The surface this nanobody covers on its target, a bacterial peptidyl-prolyl cis-trans isomerase, is a pocket lined with aromatic side chains and flanked by loops bearing arginines, valines and prolines.

The target: MAAAPTTEKLPSGVIVEHVTQGTGAQPAADDVVKVNYRGTLPNGTEFDSSAKHGGPATFPLNRVIPCWTQGVQKMKVGGKAKLTCPAATAYGERGVGPIPPNTDLTFEVELVGIVK

The starting binder: QVQLQESGGGLVQAGGSLRLSCAASGGSISIYPMGWFRQAPGKEREFVAASGLPPEPPYYADSVRGRFTISRDNAKNTVYLEMNSLKPEDTAVYYCAAARYYSPYLDEPEEYDFWGQGTQVTVSS

Backbone model:
Amino acid sequence: MAAAPTTEKLPSGVIVEHVTQGTGAQPAADDVVKVNYRGTLPNGTEFDSSAKHGGPATFPLNRVIPCWTQGVQKMKVGGKAKLTCPAATAYGERGVGPIPPNTDLTFEVELVGIVK
Amino acid sequence: QVQLQESGGGLVQAGGSLRLSCAASGGSISIYPMGWFRQAPGKEREFVAASGLPPEPPYYADSVRGRFTISRDNAKNTVYLEMNSLKPEDTAVYYCAAARYYSPYLDEPEEYDFWGQGTQVTVSS
Repeated sequence: MAAAPTTEKLPSGVIVEHVTQGTGAQPAADDVVKVNYRGTLPNGTEFDSSAKHGGPATFPLNRVIPCWTQGVQKMKVGGKAKLTCPAATAYGERGVGPIPPNTDLTFEVELVGIVK
Repeated sequence: QVQLQESGGGLVQAGGSLRLSCAASGGSISIYPMGWFRQAPGKEREFVAASGLPPEPPYYADSVRGRFTISRDNAKNTVYLEMNSLKPEDTAVYYCAAARYYSPYLDEPEEYDFWGQGTQVTVSS
């Protein structure tokens, strides 16, 4: 049985670098997932993290930025990954708040669980 | 099918503070991008603040940045708008809204699918 790849590049340009392979369930796009995350700009500045919001974030995987919808589906519960999000899979030409237009983002993501 | 009800509006003196609440029913706020808008008499509805789904950071209209804070309390299924250093130009009906999906355009009211009825905020000199 082959292990999951350490690094995957998706057709959208999203890169999933598995830091720790999870051993639990793999989420589908219509699942609600629970993650810890830290998001950084290309210069390394953190623009958001789950810790700032009091702990892991819970959200429907199919209602968030395409980078997360696509990338987190490659993870298994208990895993940690670095997601590299081309701007087009995140906030595009518009940007949002502290995220400038046309900005690629990096996320450290831990998949804590899948909520029923 | 989420339903939103604002509260906490009222009359306040300039320089004062007020916290608005937006209670949700029929759905969890944790699955919706949320926003606050306001409309003064004779003016267009204007964006105030947005709290998107992770990892979208909260963001604000320039006119309120540094004075207003949007926040969520998932246990109470409620979104808040803390308004500090209020000015007479902040006088308006304030509306809470929810969208179905993430968007980098949460400052546009057309992105929102569900709206509350509004709560009046009046800031006197």

Every structure and every change in binding described here is computed, and none is measured. Numbering runs sequentially along each chain, without an antibody scheme, and substitutions are always in the binder.

At the start, the binder's CDR2 loop places Pro54 and Pro55 in the pocket, against target Tyr37 and Trp68. CDR1 meets target Pro60 and Arg63, while CDR3 lies along target Arg63 to Pro66 and reaches Arg94.

Binder Ile31 rests on target Pro60 and hydrogen-bonds through its backbone to Arg63, while binder Tyr105 lies against target Arg94. True or false: changing Ile31 to Leu and Tyr105 to Asp costs predicted binding? True, binding is lost. The mutant has no reliable pose. Altered packing at either site may be responsible, and a negative charge offered to the arginine does not rescue the pair.

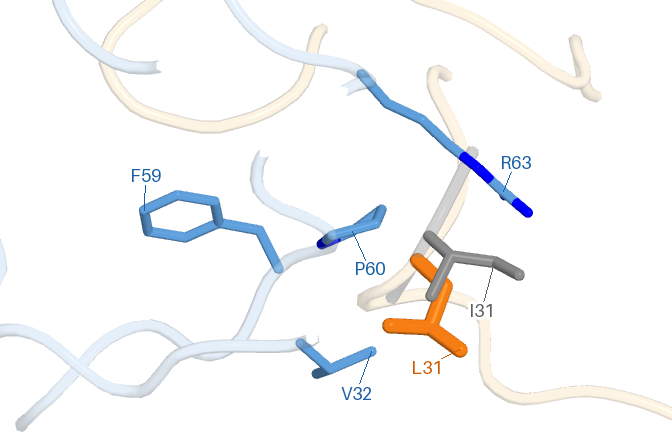
Ile31 to Leu is shown near target Pro60 and Arg63, with the old side chain gray, the new one orange and target residues blue. Here and below, any dashes link polar atoms that lie close in one sampled model; the text counts only contacts that most of the models share.

I'm tempted to drop the mutant with Tyr32 to Trp and Pro104 to Ala, where the tyrosine grazes target Arg63 and the proline leans on target Arg94. Would I miss a better binder? No, predicted binding falls sharply. The new contacts are uncertain, and either added bulk in CDR1 or a looser CDR3 could be the cause.

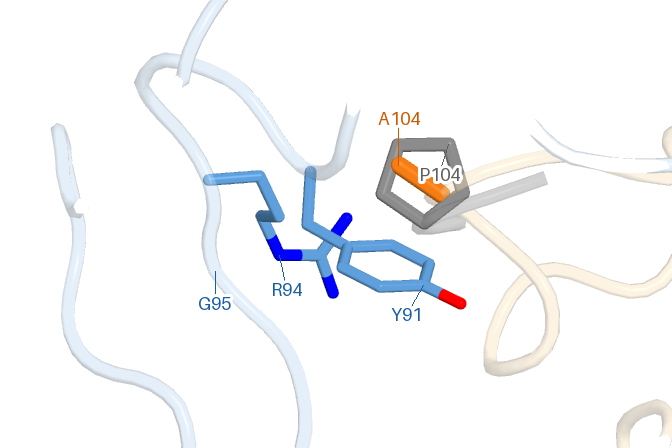
Pro104 to Ala is overlaid on the earlier pose, beside target Tyr91, Arg94 and Gly95.

Binder Leu53 touches target Arg63 and Val64. Binder Tyr102 makes a backbone-to-backbone hydrogen bond with that arginine and covers target Val64, Ile65 and Pro66. Does Leu53 to Asn with Tyr102 to Leu help or hurt? It hurts predicted binding badly. No dependable pose emerges; together the substitutions probably strip nonpolar cover from the same target loop.

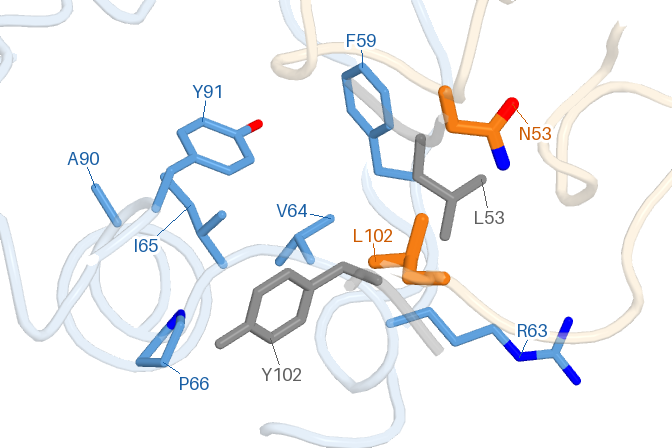
Leu53 to Asn and Tyr102 to Leu appear along target Arg63 to Pro66.

In the pocket, binder Pro54 meets target Tyr37, Ala57, Phe59 and Trp68. Is it true that Pro54 to Phe weakens predicted binding? It is. The mutant cannot be placed with confidence. Phenylalanine may seem suited to an aromatic pocket, but it likely needs too much room, and it gives up proline's hold on the backbone.

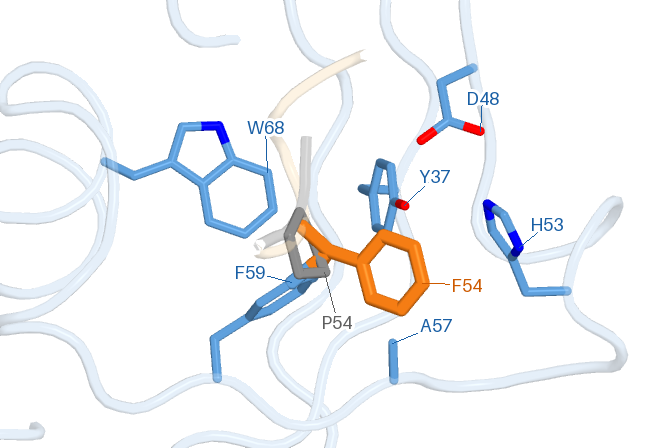
Pro54 to Phe is drawn among target Tyr37, Ala57, Phe59 and Trp68.

Suppose I discard Arg100 to Pro with Tyr102 to Val, replacing an arginine that only brushes target Arg63 and the tyrosine covering target Val64 to Pro66. Am I losing an improvement? No, modelled binding is far weaker. With no trustworthy pose, we can only suspect that valine covers too little or that proline distorts CDR3.

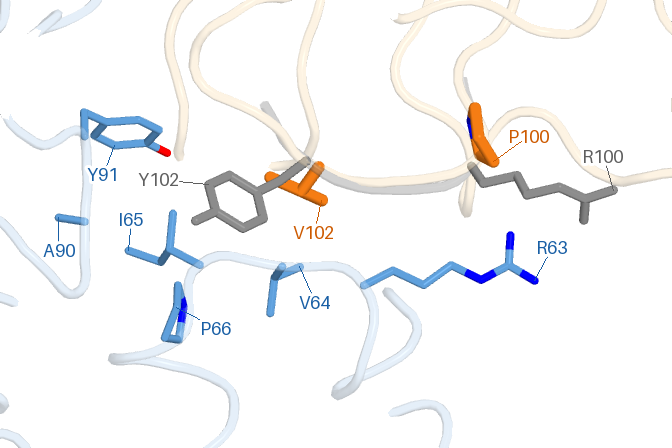
Arg100 to Pro and Tyr102 to Val are overlaid on the earlier pose, near target Arg63 to Pro66.

Binder Pro55 nestles among target Tyr37, Ile65, Trp68 and Phe107. Does Pro55 to Val help or hurt? It hurts greatly in the prediction, and the pose becomes uncertain. Valine is nonpolar and similar in size, so the ring's shape and backbone restraint are probably what matter.

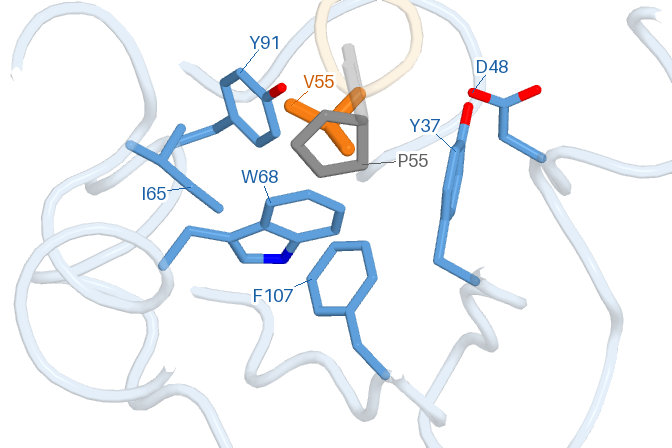
Pro55 to Val sits among target Tyr37, Ile65, Trp68 and Phe107.

Binder Pro57 contacts target Phe47, Val96, Pro98 and Ile99. True or false: Pro57 to Tyr costs predicted binding? True, and a great deal. No clear pose results. A long phenolic side chain may crowd this nonpolar patch, or CDR2 may lose its shape without the proline.

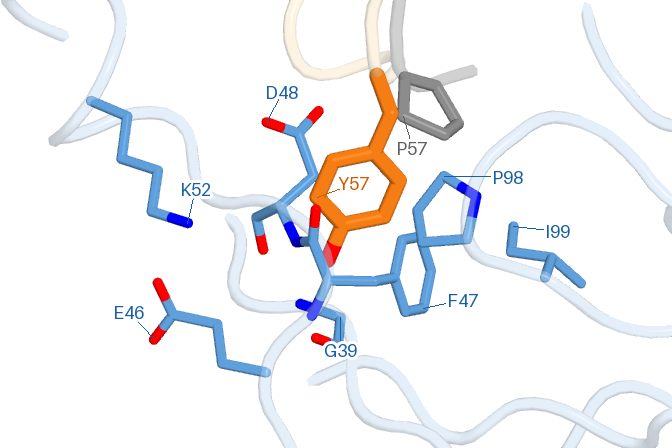
Pro57 to Tyr is overlaid on the earlier pose, near target Phe47, Pro98 and Ile99.

Binder Tyr59 leans on target Val96. If I skip Tyr59 to Trp, do I miss a better binder? No, it is predicted to bind about the same, so the starting design stays. Tryptophan keeps that contact while binder Pro57 loses its own with the valine; the larger ring seems to add nothing overall.

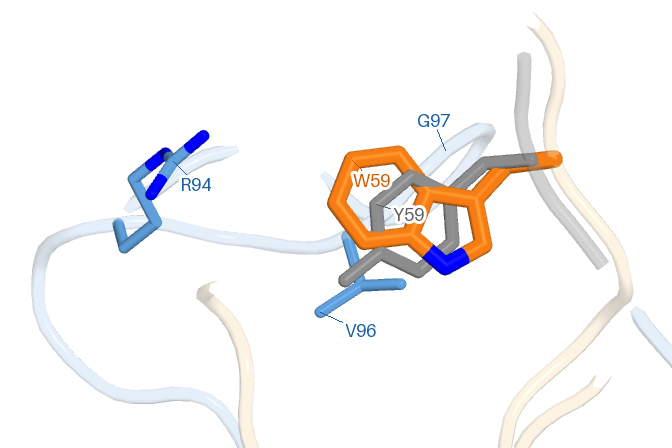
Tyr59 to Trp is shown beside target Arg94, Val96 and Gly97.

Return to binder Ile31, on target Pro60 and Arg63, and binder Pro104, on target Arg94. Does Ile31 to Trp with Pro104 to Asn help or hurt? It helps predicted binding greatly, and both substitutions enter the best design so far. Trp31 keeps the isoleucine's packing and backbone hydrogen bond. Asn104 lies against target Tyr91, hydrogen-bonds to that residue's backbone, and uses its own backbone to bond with target Arg94. Binder Pro57 loses touch with target Val96. The new hydrogen bonds and the broad indole are both plausible contributors, but neither substitution is tested alone.

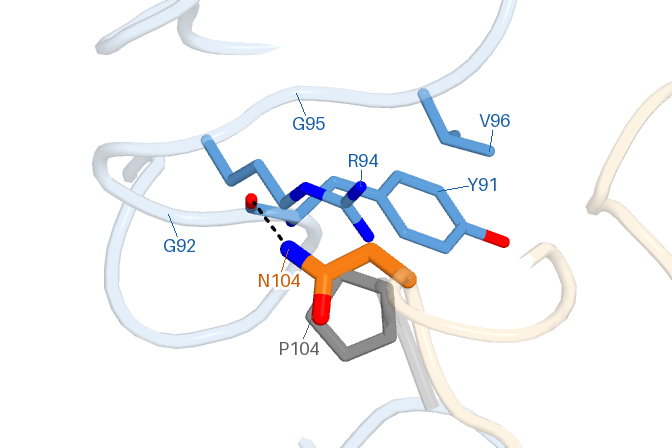
Pro104 to Asn is shown with target Tyr91, Gly92 and Arg94.

Binder Tyr101 lies against target Arg63. True or false: Tyr101 to Arg gives up some binding? False; predicted binding improves, and Arg101 is carried forward. It still rests on that arginine, and binder Pro57 regains target Val96. Arginines can stack despite their like charges, though these contacts do not establish why the mutant gains.

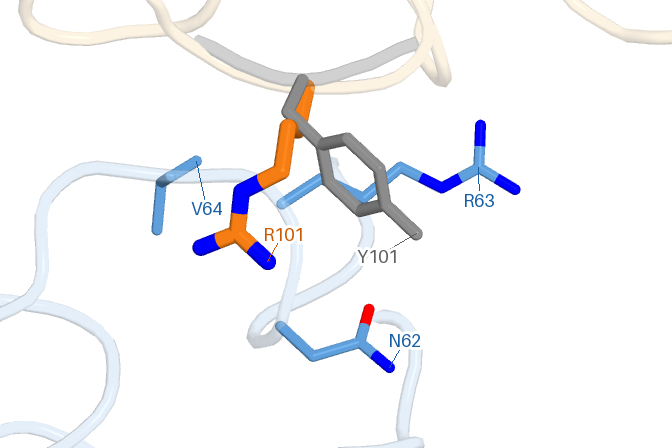
Tyr101 to Arg appears beside target Asn62, Arg63 and Val64.

Binder Ser28, in CDR1, has no lasting contact with the target. Would leaving out Ser28 to His mean missing a gain? No, computed binding is about the same, and serine stays. Histidine finds no steady partner either, presumably because the position lies outside the interface.

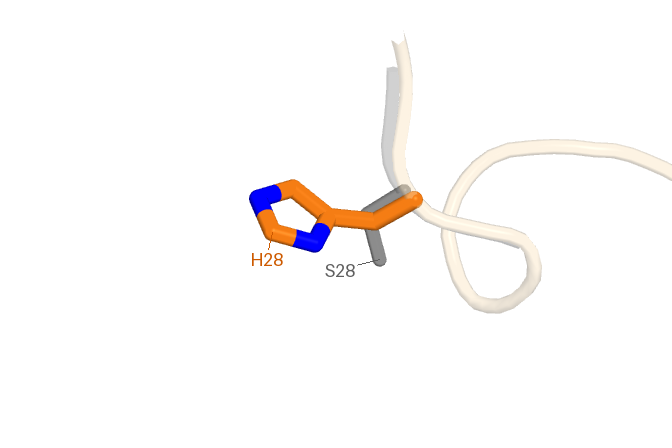
Ser28 to His is shown with no target residue near enough to draw.

Binder Ser30 skims target Thr58, Phe59 and Pro60, while binder Pro57 now sits on target Val96, Pro98 and Ile99. Does Ser30 to Ile with Pro57 to Ile help or hurt? It hurts modelled binding severely. Ile30 makes no stable contact, and Ile57 meets target Tyr91 instead. Binder Pro54 loses target Tyr37, and binder Glu56 loses its packing against target Tyr91 and Val96. This suggests that CDR2 is unseated, although the blame cannot be divided.

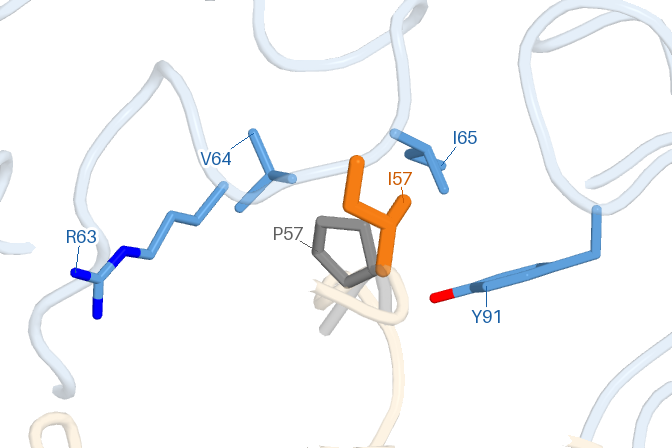
Pro57 to Ile is shown near target Arg63, Val64, Ile65 and Tyr91, with the old binder overlaid on the new pose.

Binder Leu53 covers target Arg63 and Val64, and binder Arg100 just reaches the former. Is it true that Leu53 to Lys with Arg100 to Ser costs predicted binding? Yes, heavily. The pose is unresolved, but lysine may bring an unwelcome positive charge beside the target's arginine, and the serine may also contribute.

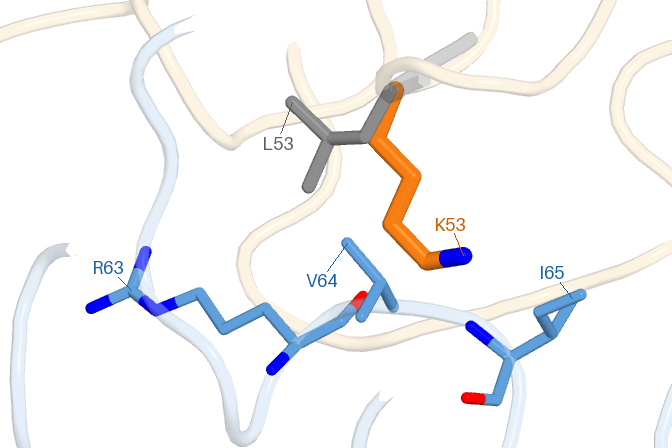
Leu53 to Lys is overlaid on the earlier pose, beside target Arg63, Val64 and Ile65.

I could pass over Ser30 to Tyr with Tyr102 to Asp, which replaces the serine skimming target Thr58 to Pro60 and the ring covering target Val64 to Pro66. Would I regret it? No, expected binding drops steeply. There is no reliable pose, but a short, charged aspartate is probably a poor partner for that nonpolar stretch. Each mutant lacking Tyr102 fares much worse, though always with a second substitution.

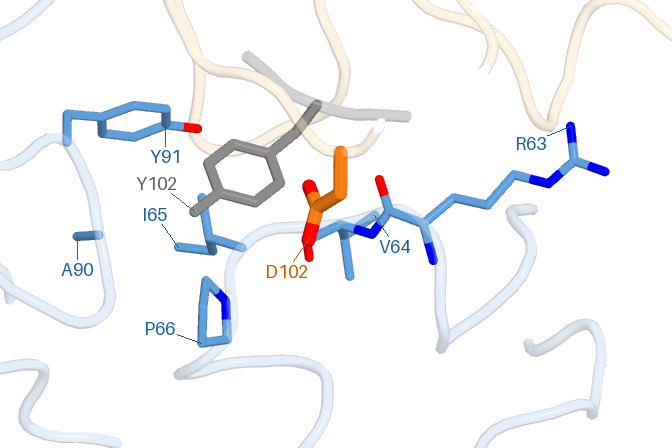
Tyr102 to Asp is overlaid on the earlier pose, along target Arg63 to Pro66.

Binder Pro58 makes no sustained contact with the target. Does Pro58 to Thr help or hurt? It hurts, with a large predicted loss. Threonine grazes target Pro98, binder Tyr59 picks up target Gly97, and binder Asn104 loses packing against target Arg94. These small shifts hardly explain the loss; perhaps the proline braces CDR2 in its binding shape.

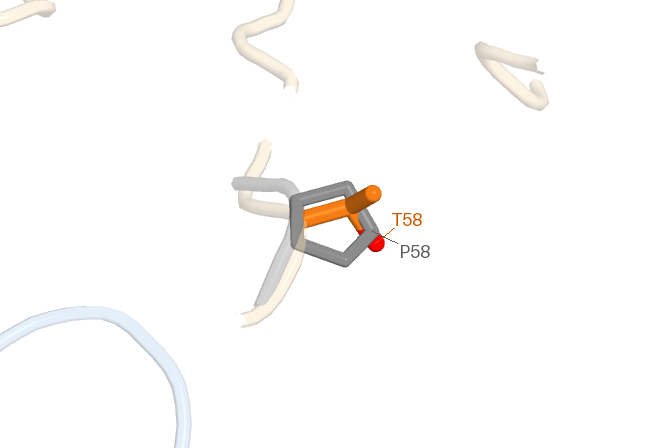
Pro58 to Thr is drawn without target residues, none being close enough.

Back in the pocket, binder Pro55 touches target Tyr37, Ile65, Trp68 and Phe107. True or false: Pro55 to Leu weakens predicted binding? True, by a wide margin, and no convincing pose remains. As with valine, a nonpolar side chain alone seems unable to replace the ring.

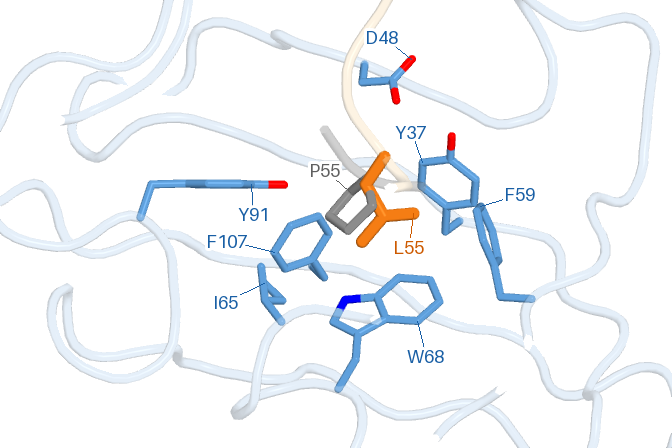
Pro55 to Leu appears among target Tyr37, Ile65, Trp68 and Phe107.

I'm tempted to set aside Tyr59 to Val, which replaces the ring resting on target Val96. Would that mean missing a better binder? Yes, it is predicted to bind better, and Val59 joins the best design so far. It makes only glancing contact with the target's valine, so added packing cannot explain the gain. Since tryptophan changes little here, a large ring appears unnecessary.

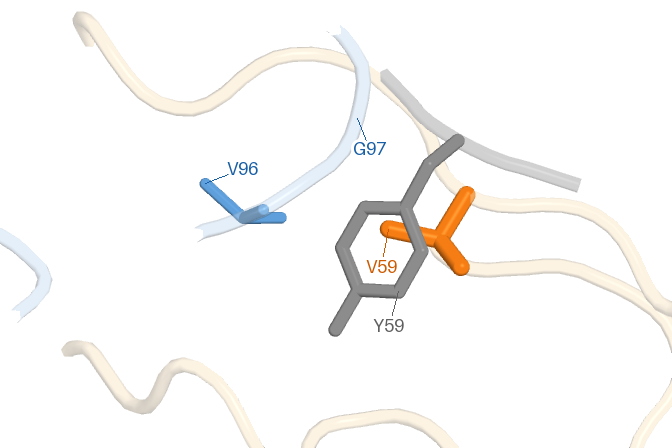
Tyr59 to Val is shown beside target Val96 and Gly97.

Binder Arg101 rests against target Arg63. Does Arg101 to His help or hurt? It hurts predicted binding, so arginine stays. Histidine keeps the same partner, leaving the difference unexplained, though a long, flexible side chain may settle there better than the ring of either histidine or tyrosine.

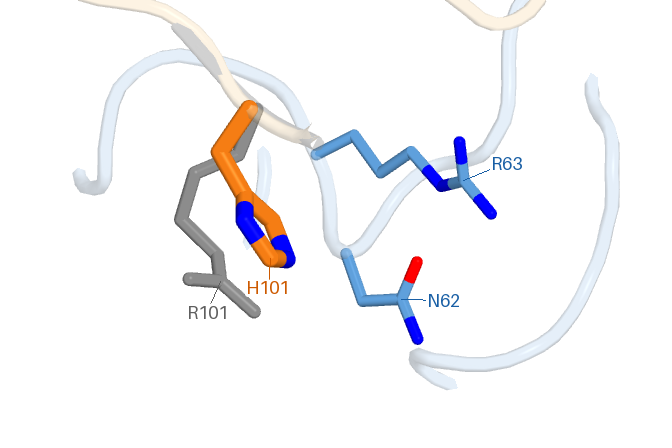
Arg101 to His is shown beside target Asn62 and Arg63.

The best design overall carries Ile31 to Trp, Tyr59 to Val, Tyr101 to Arg and Pro104 to Asn. Its interface is modelled with confidence, and it is predicted to bind far better than the start.

Its sequence: QVQLQESGGGLVQAGGSLRLSCAASGGSISWYPMGWFRQAPGKEREFVAASGLPPEPPVYADSVRGRFTISRDNAKNTVYLEMNSLKPEDTAVYYCAAARRYSNYLDEPEEYDFWGQGTQVTVSS

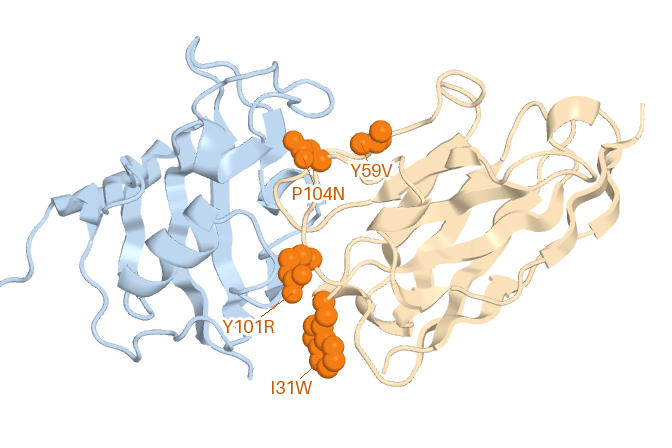
The whole final complex shows the target in pale blue and the binder in pale orange, with side chains that differ from the start as orange spheres.

So what does this target want from a binder? The predictions favor a compact, proline-rich CDR2: Pro54 and Pro55 in the aromatic pocket, Pro57 against target Pro98 and Ile99, and Pro58 as a likely brace. Along target Arg63 to Pro66, they favor arginine at binder position 101 and, judging from paired substitutions, nonpolar Leu53 and aromatic Tyr102. They also favor, as a pair, the binder's broad Trp31 on target Pro60 and its hydrogen-bonding Asn104 at target Tyr91 and Arg94. That arginine also packs against binder Tyr105 and forms a salt bridge with binder Asp107. At binder position 59, a small valine does better than an aromatic ring.

The predictions argue against replacing the CDR2 prolines, even with other nonpolar residues, and more tentatively against a polar or charged side chain at binder position 53 or a smaller, nonaromatic one at 102.